Sequence edits to a nanobody designed against a YabP/YqfC family sporulation protein

The target was a YabP/YqfC family sporulation protein from Pumilibacter, or possibly one domain of it.

Target sequence: MSFFGEMASALGFDEARLALGYNYIVYNGEAVYIEGVKRILRIDENETAFSVAGGVLYVSGKSLNVADICGGSVTVRGEIFAVYTSKALEKQNGGEKQ

Starting nanobody (VHH), numbered sequentially rather than by an antibody scheme: EVQLAESGGGLVEPGGSLRLSCAASGRGFSDYDMGWGRQAPGKQRELVATISTSGSANYVDSVKGRFTISRDNAKNTVYLQMNSLKPEDTAVYYCNAMLVRDYDEGGTSWGQGTQVTVSS

Predicted structure:
Amino acid sequence: MSFFGEMASALGFDEARLALGYNYIVYNGEAVYIEGVKRILRIDENETAFSVAGGVLYVSGKSLNVADICGGSVTVRGEIFAVYTSKALEKQNGGEKQ
Amino acid sequence: EVQLAESGGGLVEPGGSLRLSCAASGRGFSDYDMGWGRQAPGKQRELVATISTSGSANYVDSVKGRFTISRDNAKNTVYLQMNSLKPEDTAVYYCNAMLVRDYDEGGTSWGQGTQVTVSS
């Protein structure tokens, strides 16, 4: 059984849905490793943005750079302040869509 | 799958200009977002410019206004025009191709690199 199959079972997710999605891991506030990136939308030093399944994933910080791109995976390095989705922006802006 | 070959690197004085080229071989070039990364001695590689399938460009702050990325889908080629070069731009420059992902796992490729040296 694959890692994704075991994870999907543990979380109650459909394995096919999980394989079509994205994930990320933040290491020590110094790097974010992202899988499932469809496109790189922004590469500014204070914000990087990526198109992923279901929306946009943002990495906020200082001295950010995209250090590695491999197989649909991206590594962002720098001082990591936050990782958030476009849904967080909707809540911050008063949730114009419910 | 796409294969990438960079060219156009060299030695240039500060304030000078260089134009890097990246020839892509293989089918489907127009389905790739393209980019340029660089790796200075003793440092990790960093992406410095990207250009989407539709021609939309992004740059890191350190090169904005000095570097211009462009693409020619008819020639399967990506360019990086580098103006006002500084010693800190010294690095091996790598072309990058990123297949725009759909349901299948996305593909990426890096070239072998071309050396750019800016020295007084």

All structures, and all judgments of whether an edit strengthened, weakened or preserved binding, came from computation rather than measurement.

1. The first design carried Tyr103→Arg in the nanobody's CDR3, and predicted binding was essentially unchanged. The tyrosine had only grazed the target's Leu20, and the arginine did the same. Such a marginal contact apparently made little distinction between an aromatic ring and a positive charge. The starting sequence remained the running best.

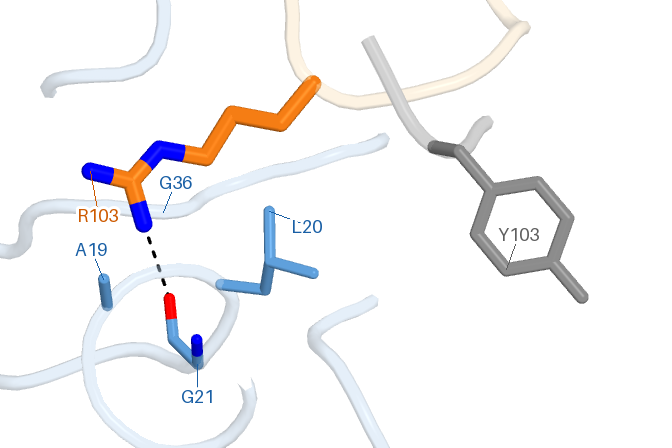
Tyr103→Arg near target Leu20, with the old binder laid onto the new pose; in the close-ups the old side chain is gray, the new one orange and the target's residues blue. The close-ups each come from a single predicted structure, whose polar contacts are dashed; the description keeps to bonds found in a majority of the models.

2. Ser52→Val, in CDR2, was disfavored by the calculation. The serine had made no consistent contact with the target, and the valine merely brushed the target's Arg39. These contacts did not explain the decline, although a short side chain branched close to the backbone may have fitted the loop poorly while reaching too little of the target to compensate. The edit was dropped.

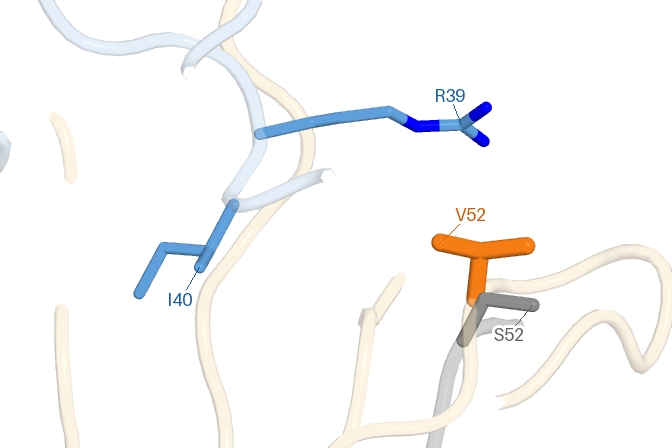
Ser52→Val, with target Arg39 and Ile40.

3. The CDR3 edits Leu99→Asn and Thr108→Glu were together predicted to be severely damaging. Leu99 had no persistent partner on the target, whereas Thr108 had packed against the target's Ile69 and hydrogen-bonded to the backbone of Gly71. The variant could not be placed reliably on the target, so its contacts were unknown. A carboxylate might suit the nonpolar Ile69 poorly, but the effects of the two edits could not be separated. Neither was kept.

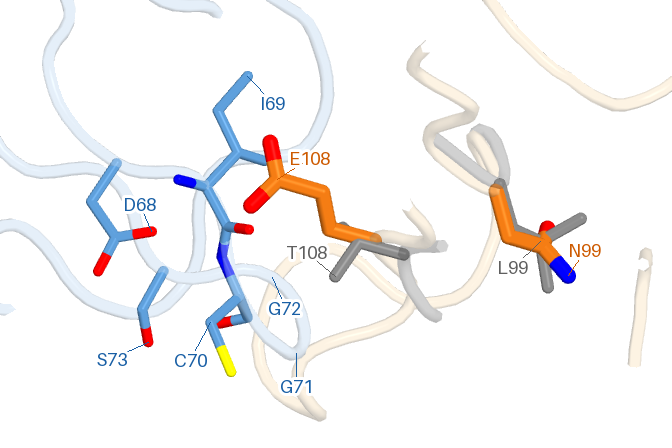
Thr108→Glu and Leu99→Asn, laid onto the earlier pose, with target residues Asp68 to Ser73.

4. Combining Asn58→Ala in CDR2 with Arg101→Asp in CDR3 greatly reduced predicted binding. Asn58 had formed a hydrogen bond to the backbone of the target's Leu41, which an alanine side chain cannot make. Arg101 had no regular contact, though reversing its charge could have affected its own loop. No dependable binding geometry emerged to distinguish these possibilities, and both edits were discarded.

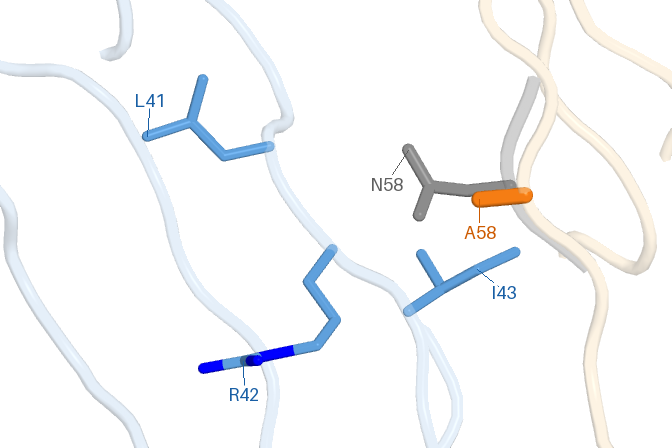
Asn58→Ala, with target Leu41, Arg42 and Ile43.

5. A design with Thr53→Arg in CDR2 and Gly106→Asn in CDR3 was far inferior by the score. Thr53 had been hydrogen-bonded to the target's Arg39, and Gly106 had lightly touched the target's Gly71 and Gly72. The variant's placement was uncertain. One arginine brought beside another would plausibly be repelled, and replacing glycine could also have restricted CDR3. The starting sequence was retained.

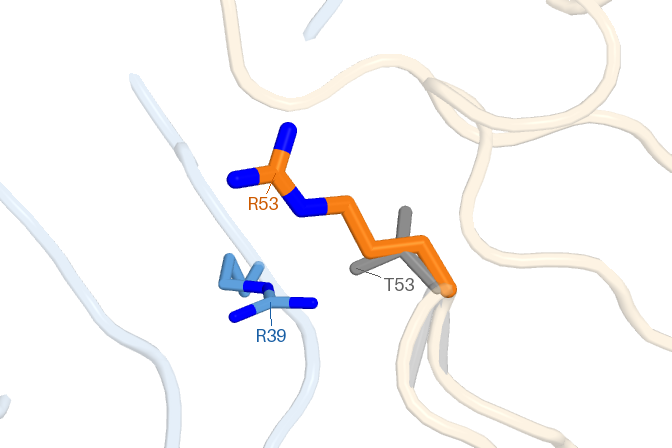
Thr53→Arg, laid onto the earlier pose, with target Arg39.

6. Arg101→Pro, in CDR3, was predicted to be tolerated, with no clear gain or loss. Neither side chain engaged the target consistently, but neighboring contacts shifted. The nanobody's Leu99 took over from Val100 in packing against the target's Arg39. Thr108 lost its packing on the target's Ile69 and its hydrogen bond to Gly71, while the nanobody's Ser109 gained a hydrogen bond to the Ile69 backbone. The loop seemed to have exchanged one set of contacts for a comparable one, and the proline was not carried forward.

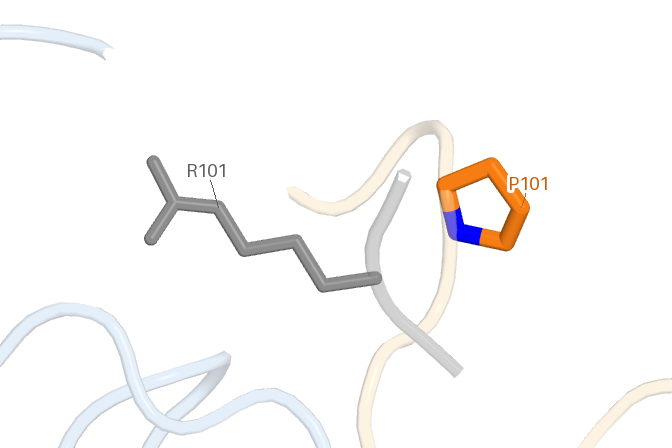
Arg101→Pro, with the old binder laid onto the new pose and no target residue close enough to be drawn.

7. The adjacent CDR2 edits Asn58→Leu and Tyr59→Met were jointly expected to reduce affinity. Leucine is close to asparagine in size but lacks the amide that had bonded to the backbone of the target's Leu41. Tyr59 had only skimmed the target's Ile43 and Asp44. The model of the new complex was too uncertain to interpret, so the lost hydrogen bond remained just one candidate cause. The running best stood.

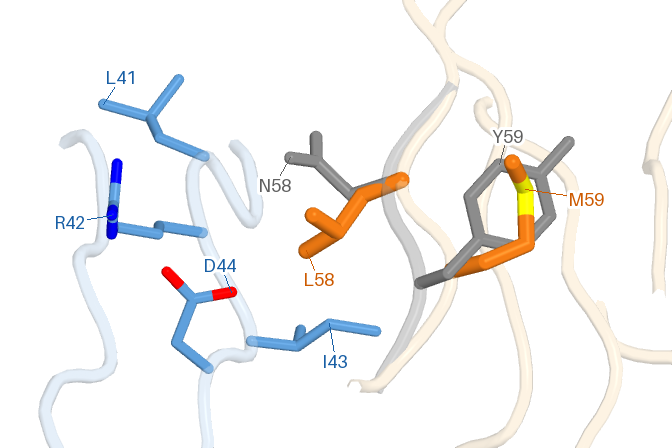
Asn58→Leu and Tyr59→Met, laid onto the earlier pose, with target residues Leu41 to Asp44.

8. With Asp33→Asn in CDR1 and Gly106→Ser in CDR3, predicted binding fell sharply. Asp33 had formed a salt bridge with the target's Arg39, and asparagine preserves its shape while removing its charge. Gly106 had made only glancing contact with the target's Gly71 and Gly72. Loss of the ion pair was a natural explanation, but the second edit and the lack of a trustworthy pose left it unproven. Both edits were set aside.

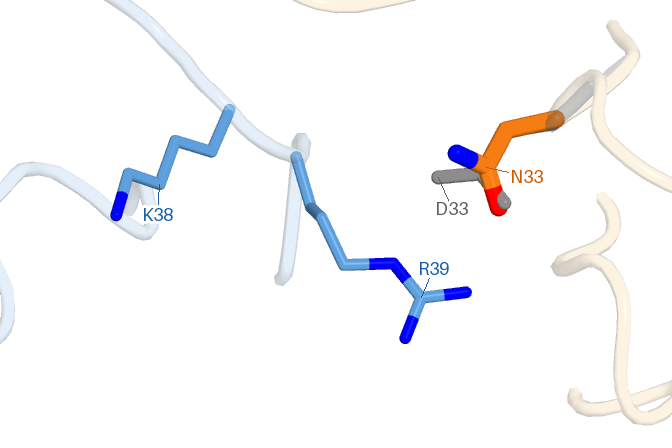
Asp33→Asn, laid onto the earlier pose, with target Lys38 and Arg39.

9. The calculation disfavored Glu105→Lys, a charge reversal in CDR3. The glutamate had scarcely touched the target's Gly71, and the lysine variant settled into no reliable position. So slight a contact did not account for the result, which may instead have reflected the loop's conformation or longer-range electrostatics. Glu105 was kept.

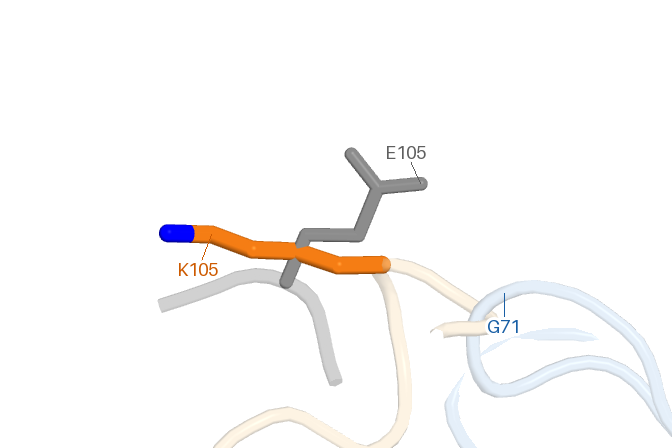
Glu105→Lys, laid onto the earlier pose, with target Gly71.

10. Ser52→Arg in CDR2, paired with Arg101→Thr in CDR3, was expected to reduce affinity greatly. Neither original residue had a stable contact with the target, and the variant's binding mode was unresolved. Since position 101 had accepted proline, suspicion fell more on Arg52, which would put a bulky positive group near the target's Arg39. That edit was not tested alone, however, and neither was adopted.

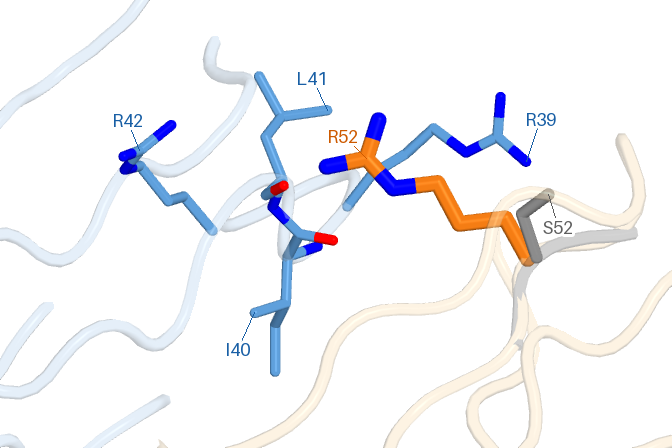
Ser52→Arg, laid onto the earlier pose, with target residues Arg39 to Arg42.

11. Gly106→Asn and Thr108→Ile, both in CDR3, left predicted binding much reduced. Isoleucine could in principle pack against the target's Ile69 as threonine had, but it has no hydroxyl for a hydrogen bond to the Gly71 backbone. Asn106 added a side chain where glycine had lain close to the target's Gly71 and Gly72. Either change might have disturbed the loop, and no convincing pose was found. The pair was abandoned.

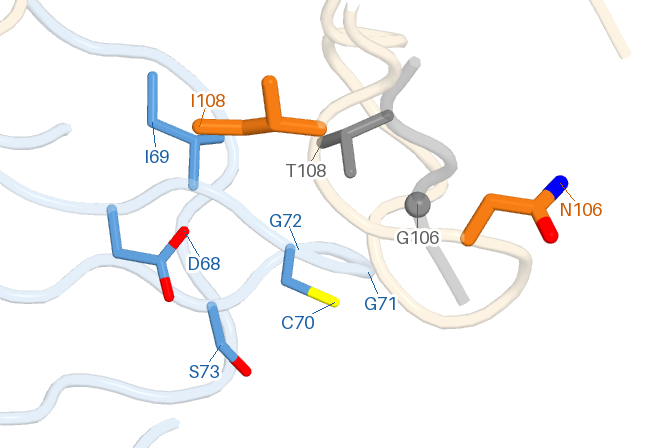
Thr108→Ile and Gly106→Asn, laid onto the earlier pose, with target residues Asp68 to Ser73.

12. On its own, Asp33→Ile in CDR1 was predicted to be highly damaging. A nonpolar side chain replaced the carboxylate that had paired with the target's Arg39, and the nanobody could no longer be positioned with confidence. With no accompanying edit, the result tied the loss to position 33 and suggested that hydrophobic bulk could not stand in for the salt bridge. The aspartate stayed.

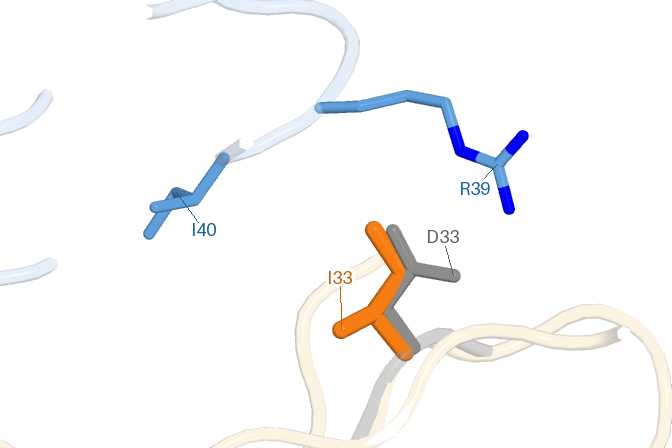
Asp33→Ile, laid onto the earlier pose, with target Arg39 and Ile40.

13. The design bearing Leu99→Tyr and Val100→Glu in CDR3 was inferior by the score. Val100 had packed against the target's Arg39, while Leu99 had no lasting contact. Glutamate might have paired with that arginine, but the uncertain model offered no evidence of it. The loss of nonpolar packing or the larger residue at 99 could each have been responsible, and neither edit was retained.

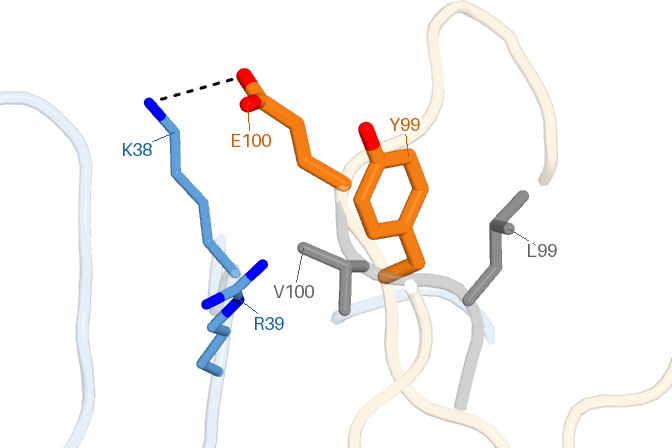
Val100→Glu and Leu99→Tyr, with target Lys38 and Arg39.

14. Asp33→Gln, in CDR1, was strongly disfavored by the calculation. Glutamine can hydrogen-bond to arginine, but it is neutral and longer than the aspartate that had bridged to the target's Arg39. Again no credible pose resulted. Taken with the asparagine and isoleucine variants, this implied that the site needed a negative charge and that polarity alone was insufficient. The running best did not change.

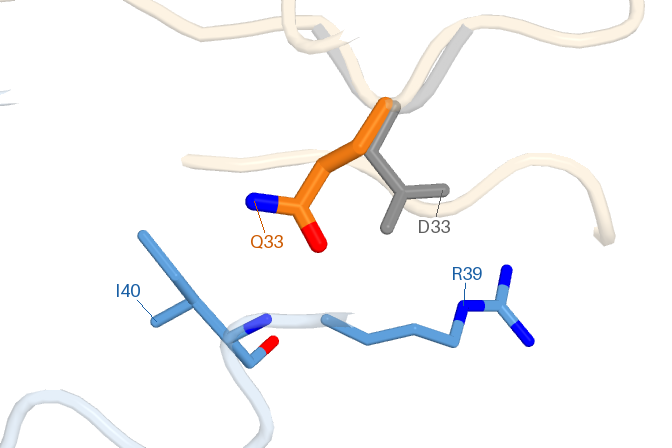
Asp33→Gln, laid onto the earlier pose, with target Arg39 and Ile40.

15. After Val100→Thr in CDR3, predicted binding was greatly reduced. Threonine has nearly the shape of valine, with a hydroxyl in place of one methyl group. Valine's packing against the target's Arg39 may therefore have depended on nonpolar character, consistent with the earlier glutamate variant. The new contacts could not be established, and the size of the loss was not fully explained. Val100 remained.

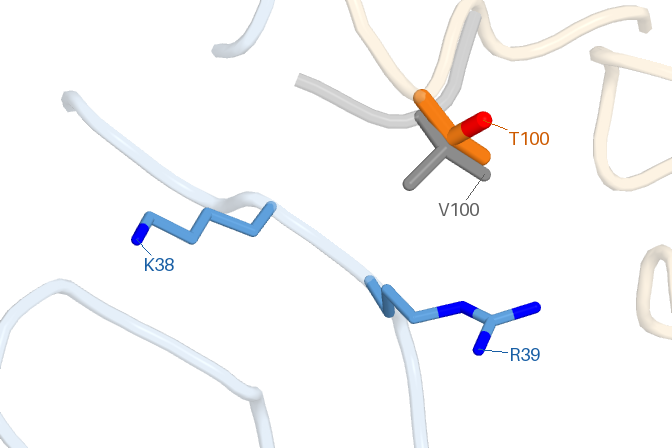
Val100→Thr, laid onto the earlier pose, with target Lys38 and Arg39.

16. Thr50→Ile, in CDR2, improved predicted binding. The threonine had only just reached the target's Ile43, whereas the isoleucine packed against both Ile40 and Ile43. The larger, nonpolar side chain probably filled out a hydrophobic patch that had been poorly covered. Nearby, the nanobody's Asn58 moved its hydrogen bond from the backbone of the target's Leu41 to that of Ile43 and began to pack against Arg42. This design became the running best.

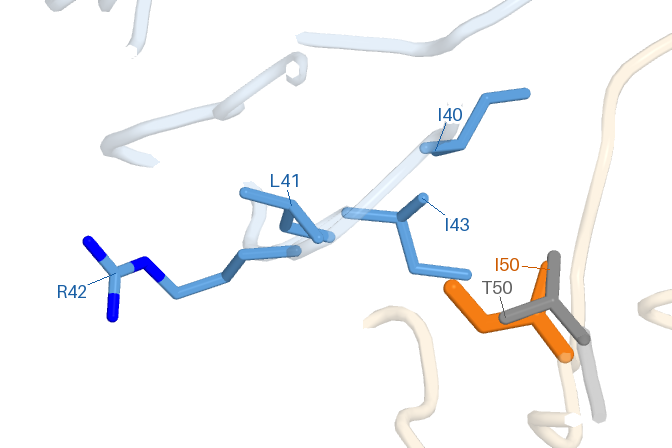
Thr50→Ile, with target residues Ile40 to Ile43.

17. Added to the Ile50 design, Asp33→Tyr in CDR1 and Thr108→Ile in CDR3 were expected to reduce affinity severely. Tyrosine could not reproduce the salt bridge to the target's Arg39, and isoleucine lacked the hydroxyl with which Thr108 could bond to the Gly71 backbone. The complex was not modelled reliably. Earlier results at position 33 suggested that its replacement could suffice to explain the loss, leaving the role of Ile108 open. Both edits were dropped.

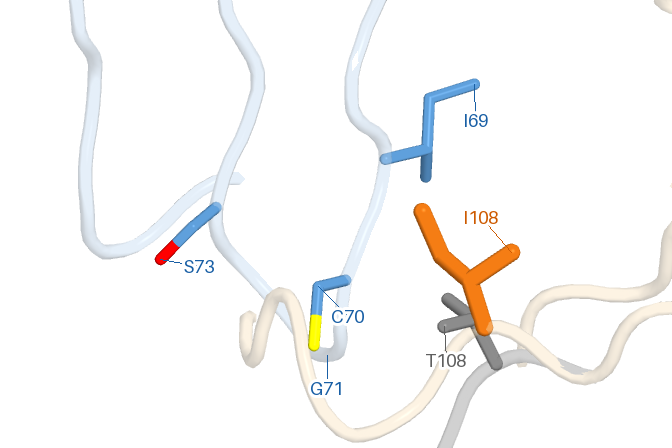
Thr108→Ile, laid onto the earlier pose, with target Ile69, Cys70, Gly71 and Ser73.

18. Ser52→Leu in CDR2 and Tyr103→His in CDR3, also made on the Ile50 design, were together predicted to be advantageous. Ser52 had by then been grazing the target's Arg39, and leucine extended this light contact to Ile40 and Leu41. His103 gave up the tyrosine's faint contact with the target's Leu20. Leucine, longer than valine and branched farther from the backbone, may have covered the target strand better. The contacts were slight, however, and neither edit could be credited alone. Both entered the running best.

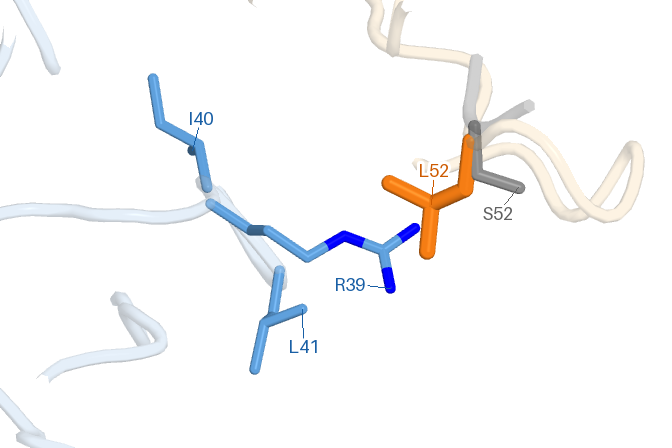
Ser52→Leu, with target Arg39, Ile40 and Leu41.

19. Leu52→Gln and Asn58→Glu, both in CDR2, were heavily disfavored relative to the running best. Gln52 brushed the same target residues as leucine, Arg39 to Leu41, but with a polar group. Glu58 lost the asparagine's packing on the target's Arg42 and its hydrogen bond to the Ile43 backbone, and lay near the target's Asp44. The nanobody's Leu47 also ceased packing against the target's Ile40. Repulsion between the two carboxylates and poorer nonpolar packing may both have contributed. Neither edit was kept.

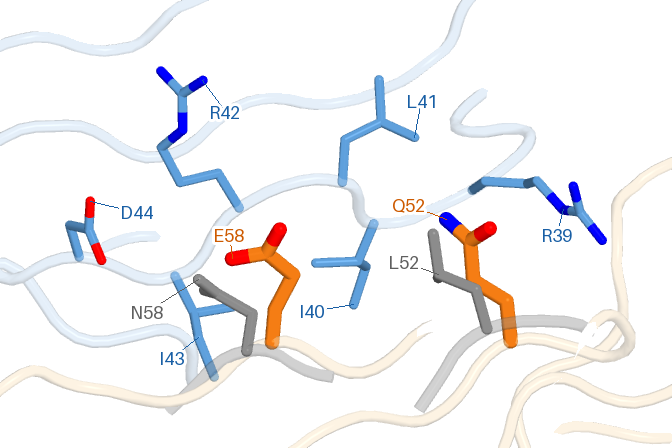
Asn58→Glu and Leu52→Gln, with target residues Arg39 to Asp44.

The best design overall was design 18, carrying Thr50→Ile, Ser52→Leu and Tyr103→His. Its predicted binding was far better than that of the starting nanobody, although its interface was modelled with only moderate confidence.

Final sequence: EVQLAESGGGLVEPGGSLRLSCAASGRGFSDYDMGWGRQAPGKQRELVAIILTSGSANYVDSVKGRFTISRDNAKNTVYLQMNSLKPEDTAVYYCNAMLVRDHDEGGTSWGQGTQVTVSS

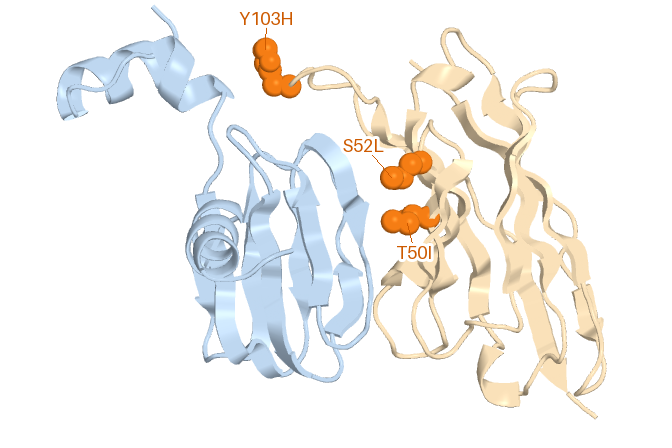
The whole final complex, with the target pale blue, the binder pale orange and the side chains that differ from the start as orange spheres.

The predictions favored a binder that surrounded the target's Arg39 with a negative charge at position 33, a small hydrogen-bonding residue at 53, and nonpolar packing from Met98 and Val100. They also favored hydrophobic coverage of the target's Ile40, Leu41 and Ile43 by Ile50, with Leu52 as a possible aid. The binder's Asn58 bonded to the Ile43 backbone, and Thr108 to that of Gly71, although neither was edited alone.

Untested framework residues supplied much of the remaining interface. The binder's Leu47 packed on the target's Ile40, Val66 and Ile69 and made a backbone hydrogen bond with Val66, while Trp110 engaged Ile69 and Val60 packed on Ile43. The binder's Gln44, Glu46 and Lys64 met the target's Arg77, Asn65 and Asp44, respectively.

The calculations argued most clearly against removing the charge at binder position 33 or making position 100 polar, and also against Val52 and Lys105. Paired edits cautioned more tentatively against arginine at 52 or 53 near the target's Arg39, an acid at 58 near its Asp44, and replacing Gly106 or Thr108. Positions 101 and 103 appeared more permissive.